# Shaping a nanobody against a Bradyrhizobium LexA family protein

The target is a LexA family protein from Bradyrhizobium, possibly just one domain of it. Its site combines a helical surface with a loop near the C-terminus.

Target sequence: MSQKSGARFTEKQGHYLAFIYTYSHMFGRPPAEADMRRHFGVSPPSVHQMIVTLERNGLIRRRADTPRSIEILVRPENLPILSWLGIKPSKSL

The binder is a nanobody, numbered sequentially along its chain.

Starting sequence: EVQLVESGGGLVQAGESLRLSCAASGSISGVLYVGWYRQPPGKQREGVAAIFPRDSLQYAESVKGRFAISKANAKNTVYLQMNSLRPEDTAVYYCKVLTTRGDYWGQGTQVTVSS

Predicted structure:
Amino acid sequence: MSQKSGARFTEKQGHYLAFIYTYSHMFGRPPAEADMRRHFGVSPPSVHQMIVTLERNGLIRRRADTPRSIEILVRPENLPILSWLGIKPSKSL
Amino acid sequence: EVQLVESGGGLVQAGESLRLSCAASGSISGVLYVGWYRQPPGKQREGVAAIFPRDSLQYAESVKGRFAISKANAKNTVYLQMNSLRPEDTAVYYCKVLTTRGDYWGQGTQVTVSS
Repeated sequence: MSQKSGARFTEKQGHYLAFIYTYSHMFGRPPAEADMRRHFGVSPPSVHQMIVTLERNGLIRRRADTPRSIEILVRPENLPILSWLGIKPSKSL
Repeated sequence: EVQLVESGGGLVQAGESLRLSCAASGSISGVLYVGWYRQPPGKQREGVAAIFPRDSLQYAESVKGRFAISKANAKNTVYLQMNSLRPEDTAVYYCKVLTTRGDYWGQGTQVTVSS
């Protein structure tokens, strides 16, 4: 049974997608690779490789040689969410 | 439905600190981020600080090192600690929750920093 918007991604990829979406929404423009590097605490080659992978997998679109041009191709409903409201539910066993 | 109520604003002198609170009532699924925006006099509303998924934090460049955002999940409250305040921090501060279905805003709280 199909349950996706046409794309699948790993947990790590999902966090990058969520960051790109929320950063863009908050600051009115997509993050640069430097913003992602600082946010995730990883090396410049690691950020770049992730961006290439996201693009290859059809999860983002970007313009070559244009900074801050990343567009998310995944619907917001499929993004990882913040567990903001409250304590993790107790399991009743 | 989520309702957001900000508090903690006021008049302070430059160099002082304030702590803003944003209490959320109700529950909502699909929260993508919670954060603070501000609208300085005569300027457009701008993003200040946000908590993104996995509790990662993001700040506008102008407030890095001075402001700290946090949340208390048990209280459904988001905080903005504002240290070393400057006159240019004078603005109405708004709490915002972005969800997969849209956003919710508080009514705002005034922060005025005198020299």

Nothing here has been made or tested: structures and outcomes alike are predictions. Each mutant is built from and compared with the template, the best design so far. All mutations are in the binder.

## G30L, F52Y and V97I

Gly30 in CDR1 grazes the target's Ile81, and Val97 in CDR3 has no steady partner. Phe52 in CDR2 rests on the target's Phe19, Thr22, Tyr23, Met26 and His39. What does enlarging all three do?

The mutant is far superior by the score and becomes the template. Leu30 packs on the target's Ile81, and Ile97 on its Trp84. Tyr52 trades the target's Tyr23 and Met26 for His15 and Ala18, and hydrogen-bonds to His39 as the binder's Ser56 stops doing so. Added nonpolar contact and the new hydroxyl may both help, but the credit cannot be divided.

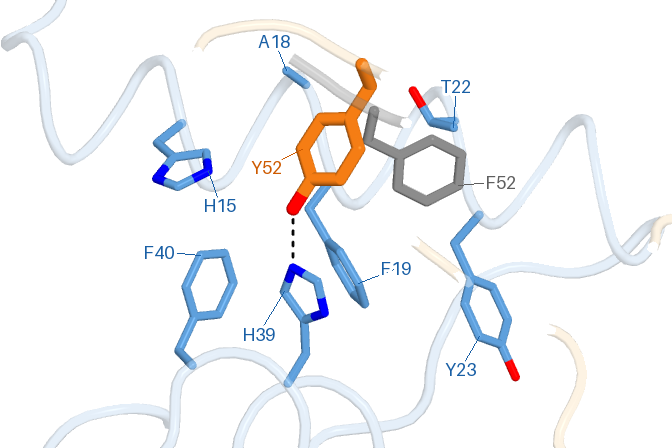
F52Y near the target's His15, Phe19 and His39, with the old side chain gray, the new one orange and target residues blue. Here and below, any dashes link polar atoms that lie close in one sampled model; only those that persist from model to model count as bonds in the text.

## A50G

Ala50 in CDR2 sits against the target's Met26. Can it spare its methyl group?

By the score this mutant is far inferior, and no reliable binding pose emerges. Glycine probably leaves a gap and loosens the backbone.

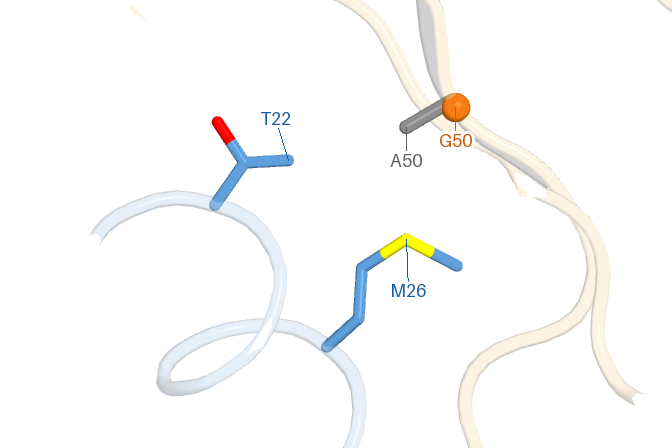
A50G, overlaid on the template's pose, with the target's Thr22 and Met26.

## Y33F, R54D and L57A

Tyr33 in CDR1 contacts the target's Thr22 and His25. In CDR2, Arg54 packs against and hydrogen-bonds to the target's His15, while Leu57 skims its His39. What follows from removing a hydroxyl, reversing a charge and trimming a leucine?

The result is far inferior by the score, with an uncertain pose. Aspartate may be unwelcome near the target's acidic Glu11, though any of the three could be responsible.

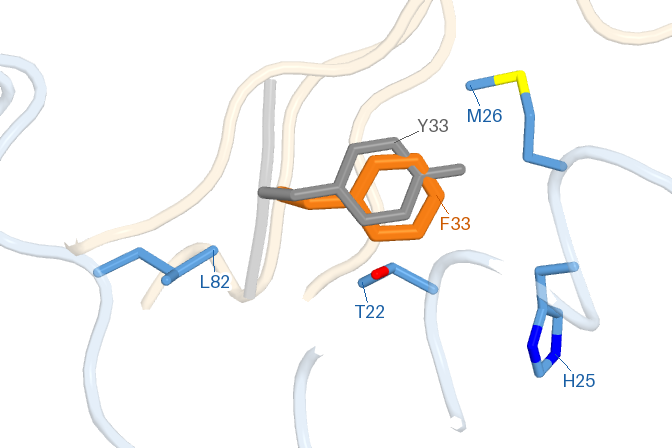
Y33F beside the target's Thr22, His25 and Met26.

## R54W

Can tryptophan take over Arg54's contact with the target's His15?

It proves far inferior by the score, and the complex cannot be modelled confidently. A rigid, neutral ring probably cannot reproduce arginine's flexible reach and charged tip.

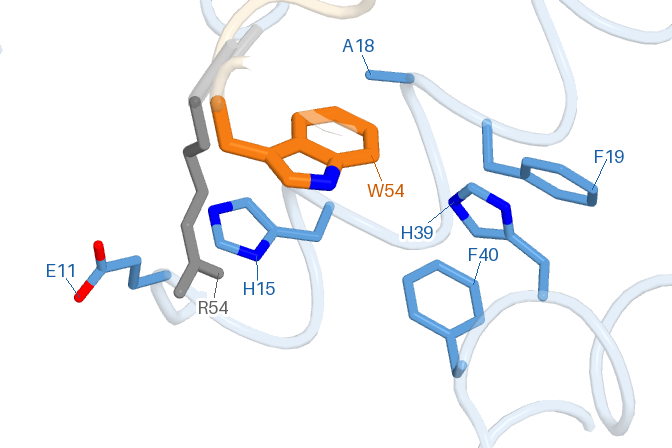
R54W with the target's Glu11, His15 and Phe19.

## G26M, V34W and Q58F

In CDR1, Gly26 brushes the target's Ile87, and Val34 meets its Leu82 and Trp84. Gln58 in CDR2 lies on the target's Phe19 and Tyr23. How do three larger, hydrophobic residues fare?

Together they are far inferior by the score and yield no dependable pose. Crowding at the binder's position 34 is one plausible, untested cause.

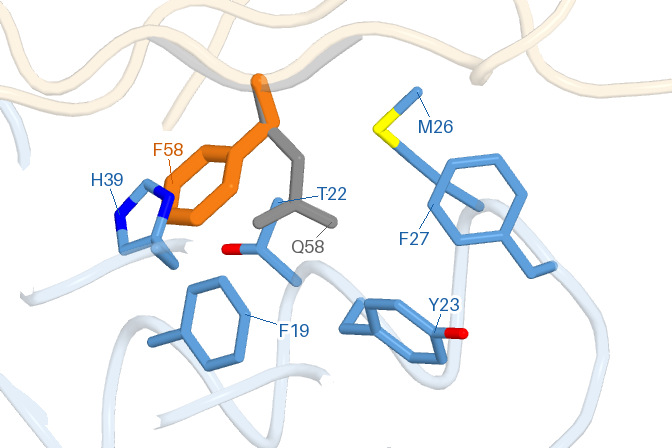
Q58F, overlaid on the template's pose, near the target's Phe19, Tyr23 and Phe27.

## A50W

What if Ala50, against the target's Met26, becomes a large aromatic residue?

The score rates this far inferior, with no trustworthy pose. Since glycine also fares badly, the space seems to suit a small side chain.

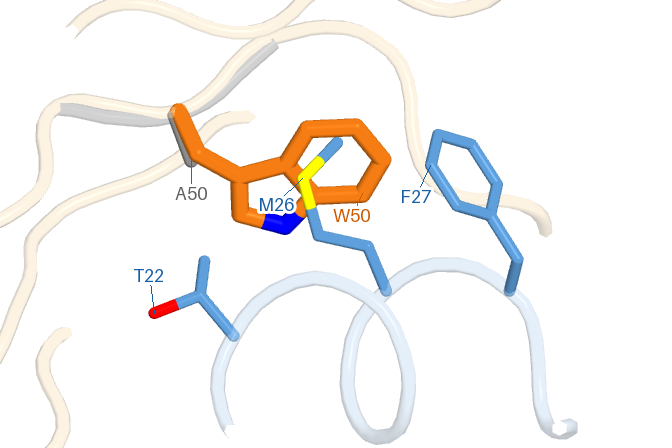
A50W, overlaid on the template's pose, with the target's Thr22, Met26 and Phe27.

## I28L

Ile28 in CDR1 only lightly touches the target's Trp84 and Ile87. Does moving its branch point matter?

The mutant is far inferior by the score, and its placement is uncertain. Such faint contacts do not explain this; isoleucine may help shape CDR1.

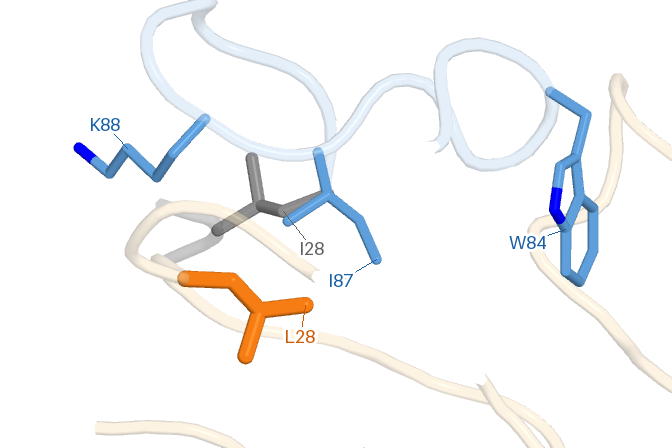
I28L near the target's Trp84, Ile87 and Lys88.

## L57Y

Leu57 in CDR2 hardly reaches the target's His39. What does tyrosine do here?

This mutant is superior by the score and becomes the template. Tyr57 makes just as little contact, but its neighbours shift. The binder's Arg54 exchanges its hydrogen bond to the target's His15 for one to the backbone of Glu11, and the binder's Gln58 gains one to the backbone of the target's Tyr23. The benefit may be indirect, through the conformation of CDR2.

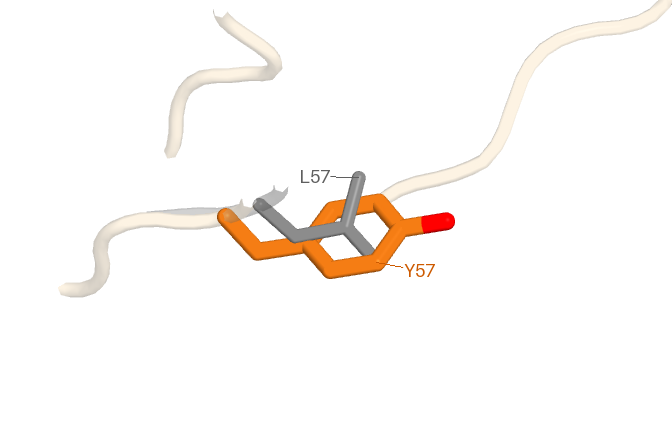
L57Y, with no target residue close enough to be drawn.

## L32I, I51K and Y59M

Leu32 in CDR1 leans on the target's Tyr21. In CDR2, Ile51 meets the target's Leu82, and Tyr59 grazes its Phe27. How do isoleucine, lysine and methionine serve in their places?

They are far inferior by the score, leaving no convincing pose. A charge beside the target's nonpolar Leu82 may be costly, but that mutation is not isolated.

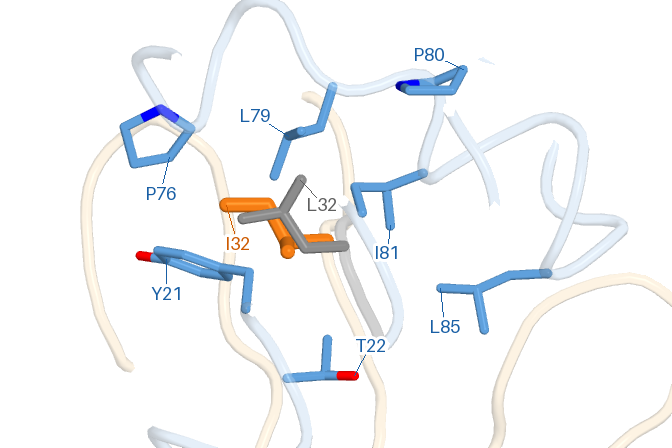
L32I near the target's Tyr21, Leu79 and Pro80.

## L30A, Y33N and I97L

Leu30 now touches the target's Ile81, Pro89 and Ser90, Tyr33 its Thr22, His25 and Met26, and Ile97 its Trp84. What happens when two shrink and the third changes shape?

By the score the combination is far inferior, and its pose is unresolved. It probably gives up too much packing across the helix and loop.

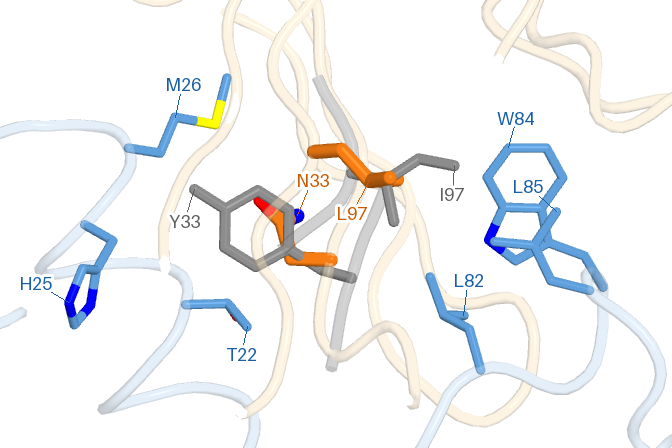
Y33N and I97L with the target's Thr22, His25, Met26 and Trp84.

## Q58I

Gln58 packs on the target's Phe19, Thr22 and Tyr23, and hydrogen-bonds to the backbone of Phe19 and Tyr23. How does a purely nonpolar side chain compare?

Isoleucine is superior by the score and is carried forward. It gives up those hydrogen bonds but keeps the packing and reaches the target's Phe27, as does the binder's Ala60. Arg54 of the binder loses its bond to the target's Glu11 backbone. A compact hydrophobe seems to suit this aromatic patch better than an amide.

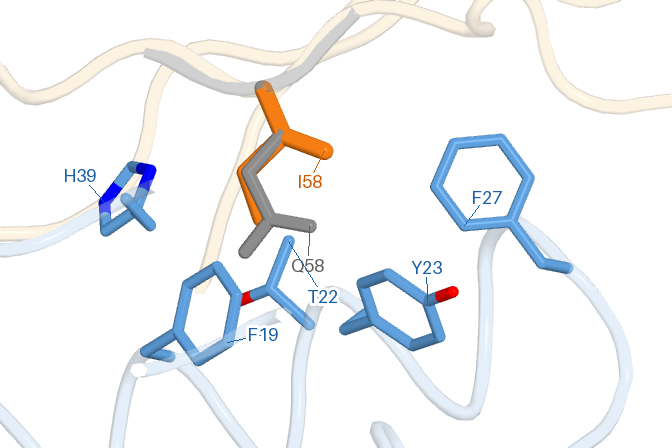
Q58I among the target's Phe19, Thr22, Tyr23 and Phe27.

## Y33I, Y52H and L98I

Tyr33 covers the target's Thr22, His25 and Met26. Tyr52 spans its His15, Ala18, Phe19, Thr22 and His39, and Leu98 in CDR3 touches its Tyr21 and His25. Can more compact residues do these jobs?

The mutant is far inferior by the score. His52 keeps only the target's Phe19 and Thr22, leaving the binder's Ser56 to hydrogen-bond to the target's His39. Ile33 swaps the target's Met26 for Tyr21, which Ile98 loses. Reduced coverage of the helical surface is the likely cost.

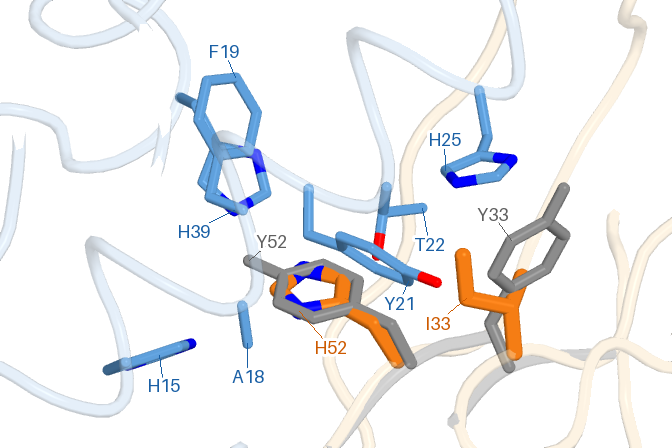
Y52H and Y33I with the target's Phe19, Tyr21, Thr22, His25 and His39.

## L32T

Leu32 rests on the target's Tyr21. What changes with a smaller, polar residue?

Threonine is inferior by the score. It still reaches the target's Tyr21, but the binder's Tyr33 loses the target's Met26. Leucine may hold its neighbour in place better than a side chain branched close to the backbone, which would also fit the earlier isoleucine mutant.

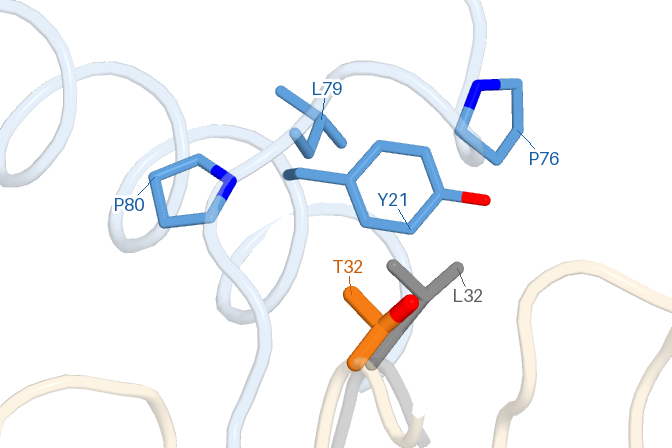
L32T beside the target's Tyr21, Pro76 and Leu79.

## L30M, A50G and Y52P

Leu30 contacts the target's Ile81, Ala50 its Met26, and Tyr52 the stretch from its His15 to Thr22 along with His39. How do methionine, glycine and proline work together?

This set is inferior by the score. Met30 keeps its partner, Gly50 barely meets the target's Met26, and Pro52 retains only its Thr22. The binder's Ile58 shifts from the target's Tyr23 to Met26, perhaps partly compensating. Lost packing probably contributes, though the contacts do not clearly explain why A50G alone does worse.

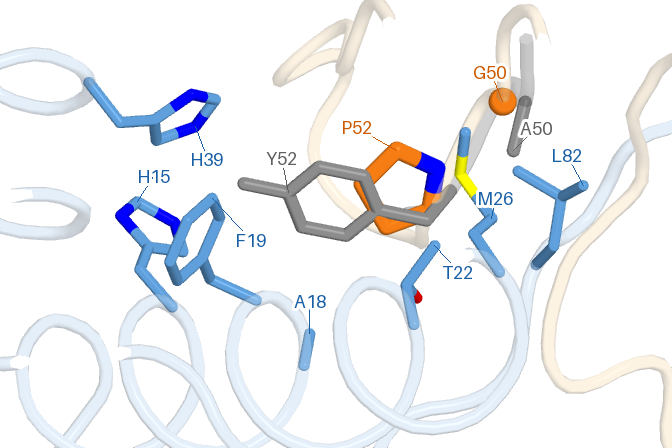
Y52P and A50G with the target's Phe19, Thr22, Met26 and His39.

## P53R, R54Q and I58R

Pro53 in CDR2 nestles against the target's Ala18, Pro80, Ile81 and Leu82. Arg54 now forms a salt bridge with the target's Glu11 and packs on its His15, while Ile58 covers the aromatic patch. What does redistributing positive charge do?

The outcome is far inferior by the score, without a credible pose. Removing the salt bridge and putting charges on nonpolar surfaces could both hurt.

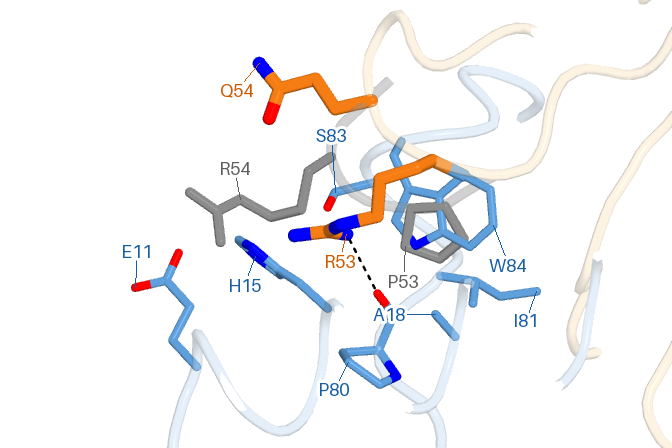
P53R and R54Q near the target's Glu11, His15, Ala18 and Pro80.

## V34F, R54T and Y59W

Val34 contacts the target's Leu82 and Trp84, Arg54 its Glu11 and His15, and Tyr59, faintly, its Phe27. How do two larger rings and a threonine fare?

The score ranks them far inferior, and the pose is again uncertain. Threonine cannot form the salt bridge and phenylalanine may crowd the loop, but their effects cannot be separated.

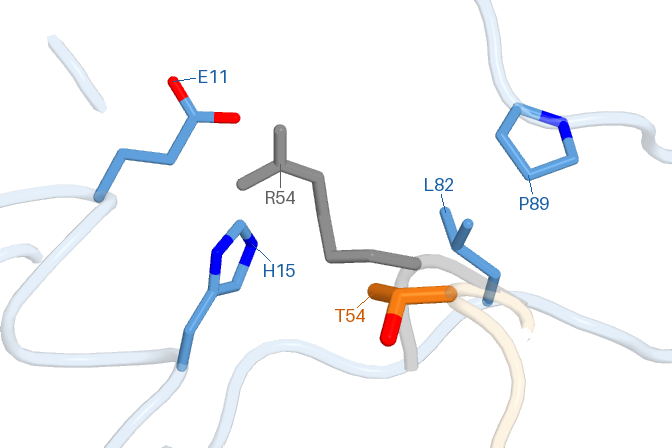
R54T with the target's Glu11 and His15.

## What this target wants

The best design carries G30L, F52Y, V97I, L57Y and Q58I. It is far superior to the start by the score, and its interface is predicted with confidence.

Final sequence: EVQLVESGGGLVQAGESLRLSCAASGSISLVLYVGWYRQPPGKQREGVAAIYPRDSYIYAESVKGRFAISKANAKNTVYLQMNSLRPEDTAVYYCKILTTRGDYWGQGTQVTVSS

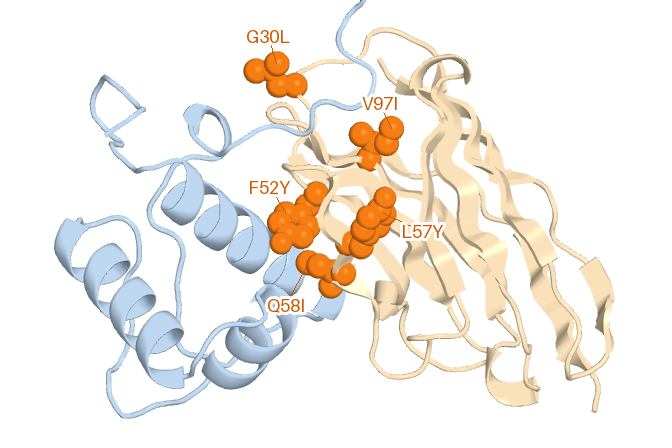
The final complex, with the target pale blue, the binder pale orange and side chains that differ from the start as orange spheres.

On the target's helices, the predictions favor the binder's Tyr52, which combines broad packing with a hydrogen bond to the target's His39, and Ile58 on the aromatic patch. They favor a small Ala50 against the target's Met26 and a long, positive Arg54 near its Glu11. The binder's Leu32, Tyr33 and Leu98 cover the target's Tyr21, Thr22 and His25.

Along the target's loop, the modelled binder presents nonpolar Ile28, Leu30, Val34, Ile51 and Pro53, while its Val31 pairs backbone to backbone with the target's Leu82. The binder's Tyr57 is favored despite little direct contact, and its Ile97 is retained without being tested alone.

Single mutations in the binder argue against glycine or tryptophan at 50, tryptophan at 54, leucine at 28 and threonine at 32. Less certainly, the combined mutants warn against shrinking either tyrosine at 33 or 52, enlarging Val34, or placing charges on the target's nonpolar patches.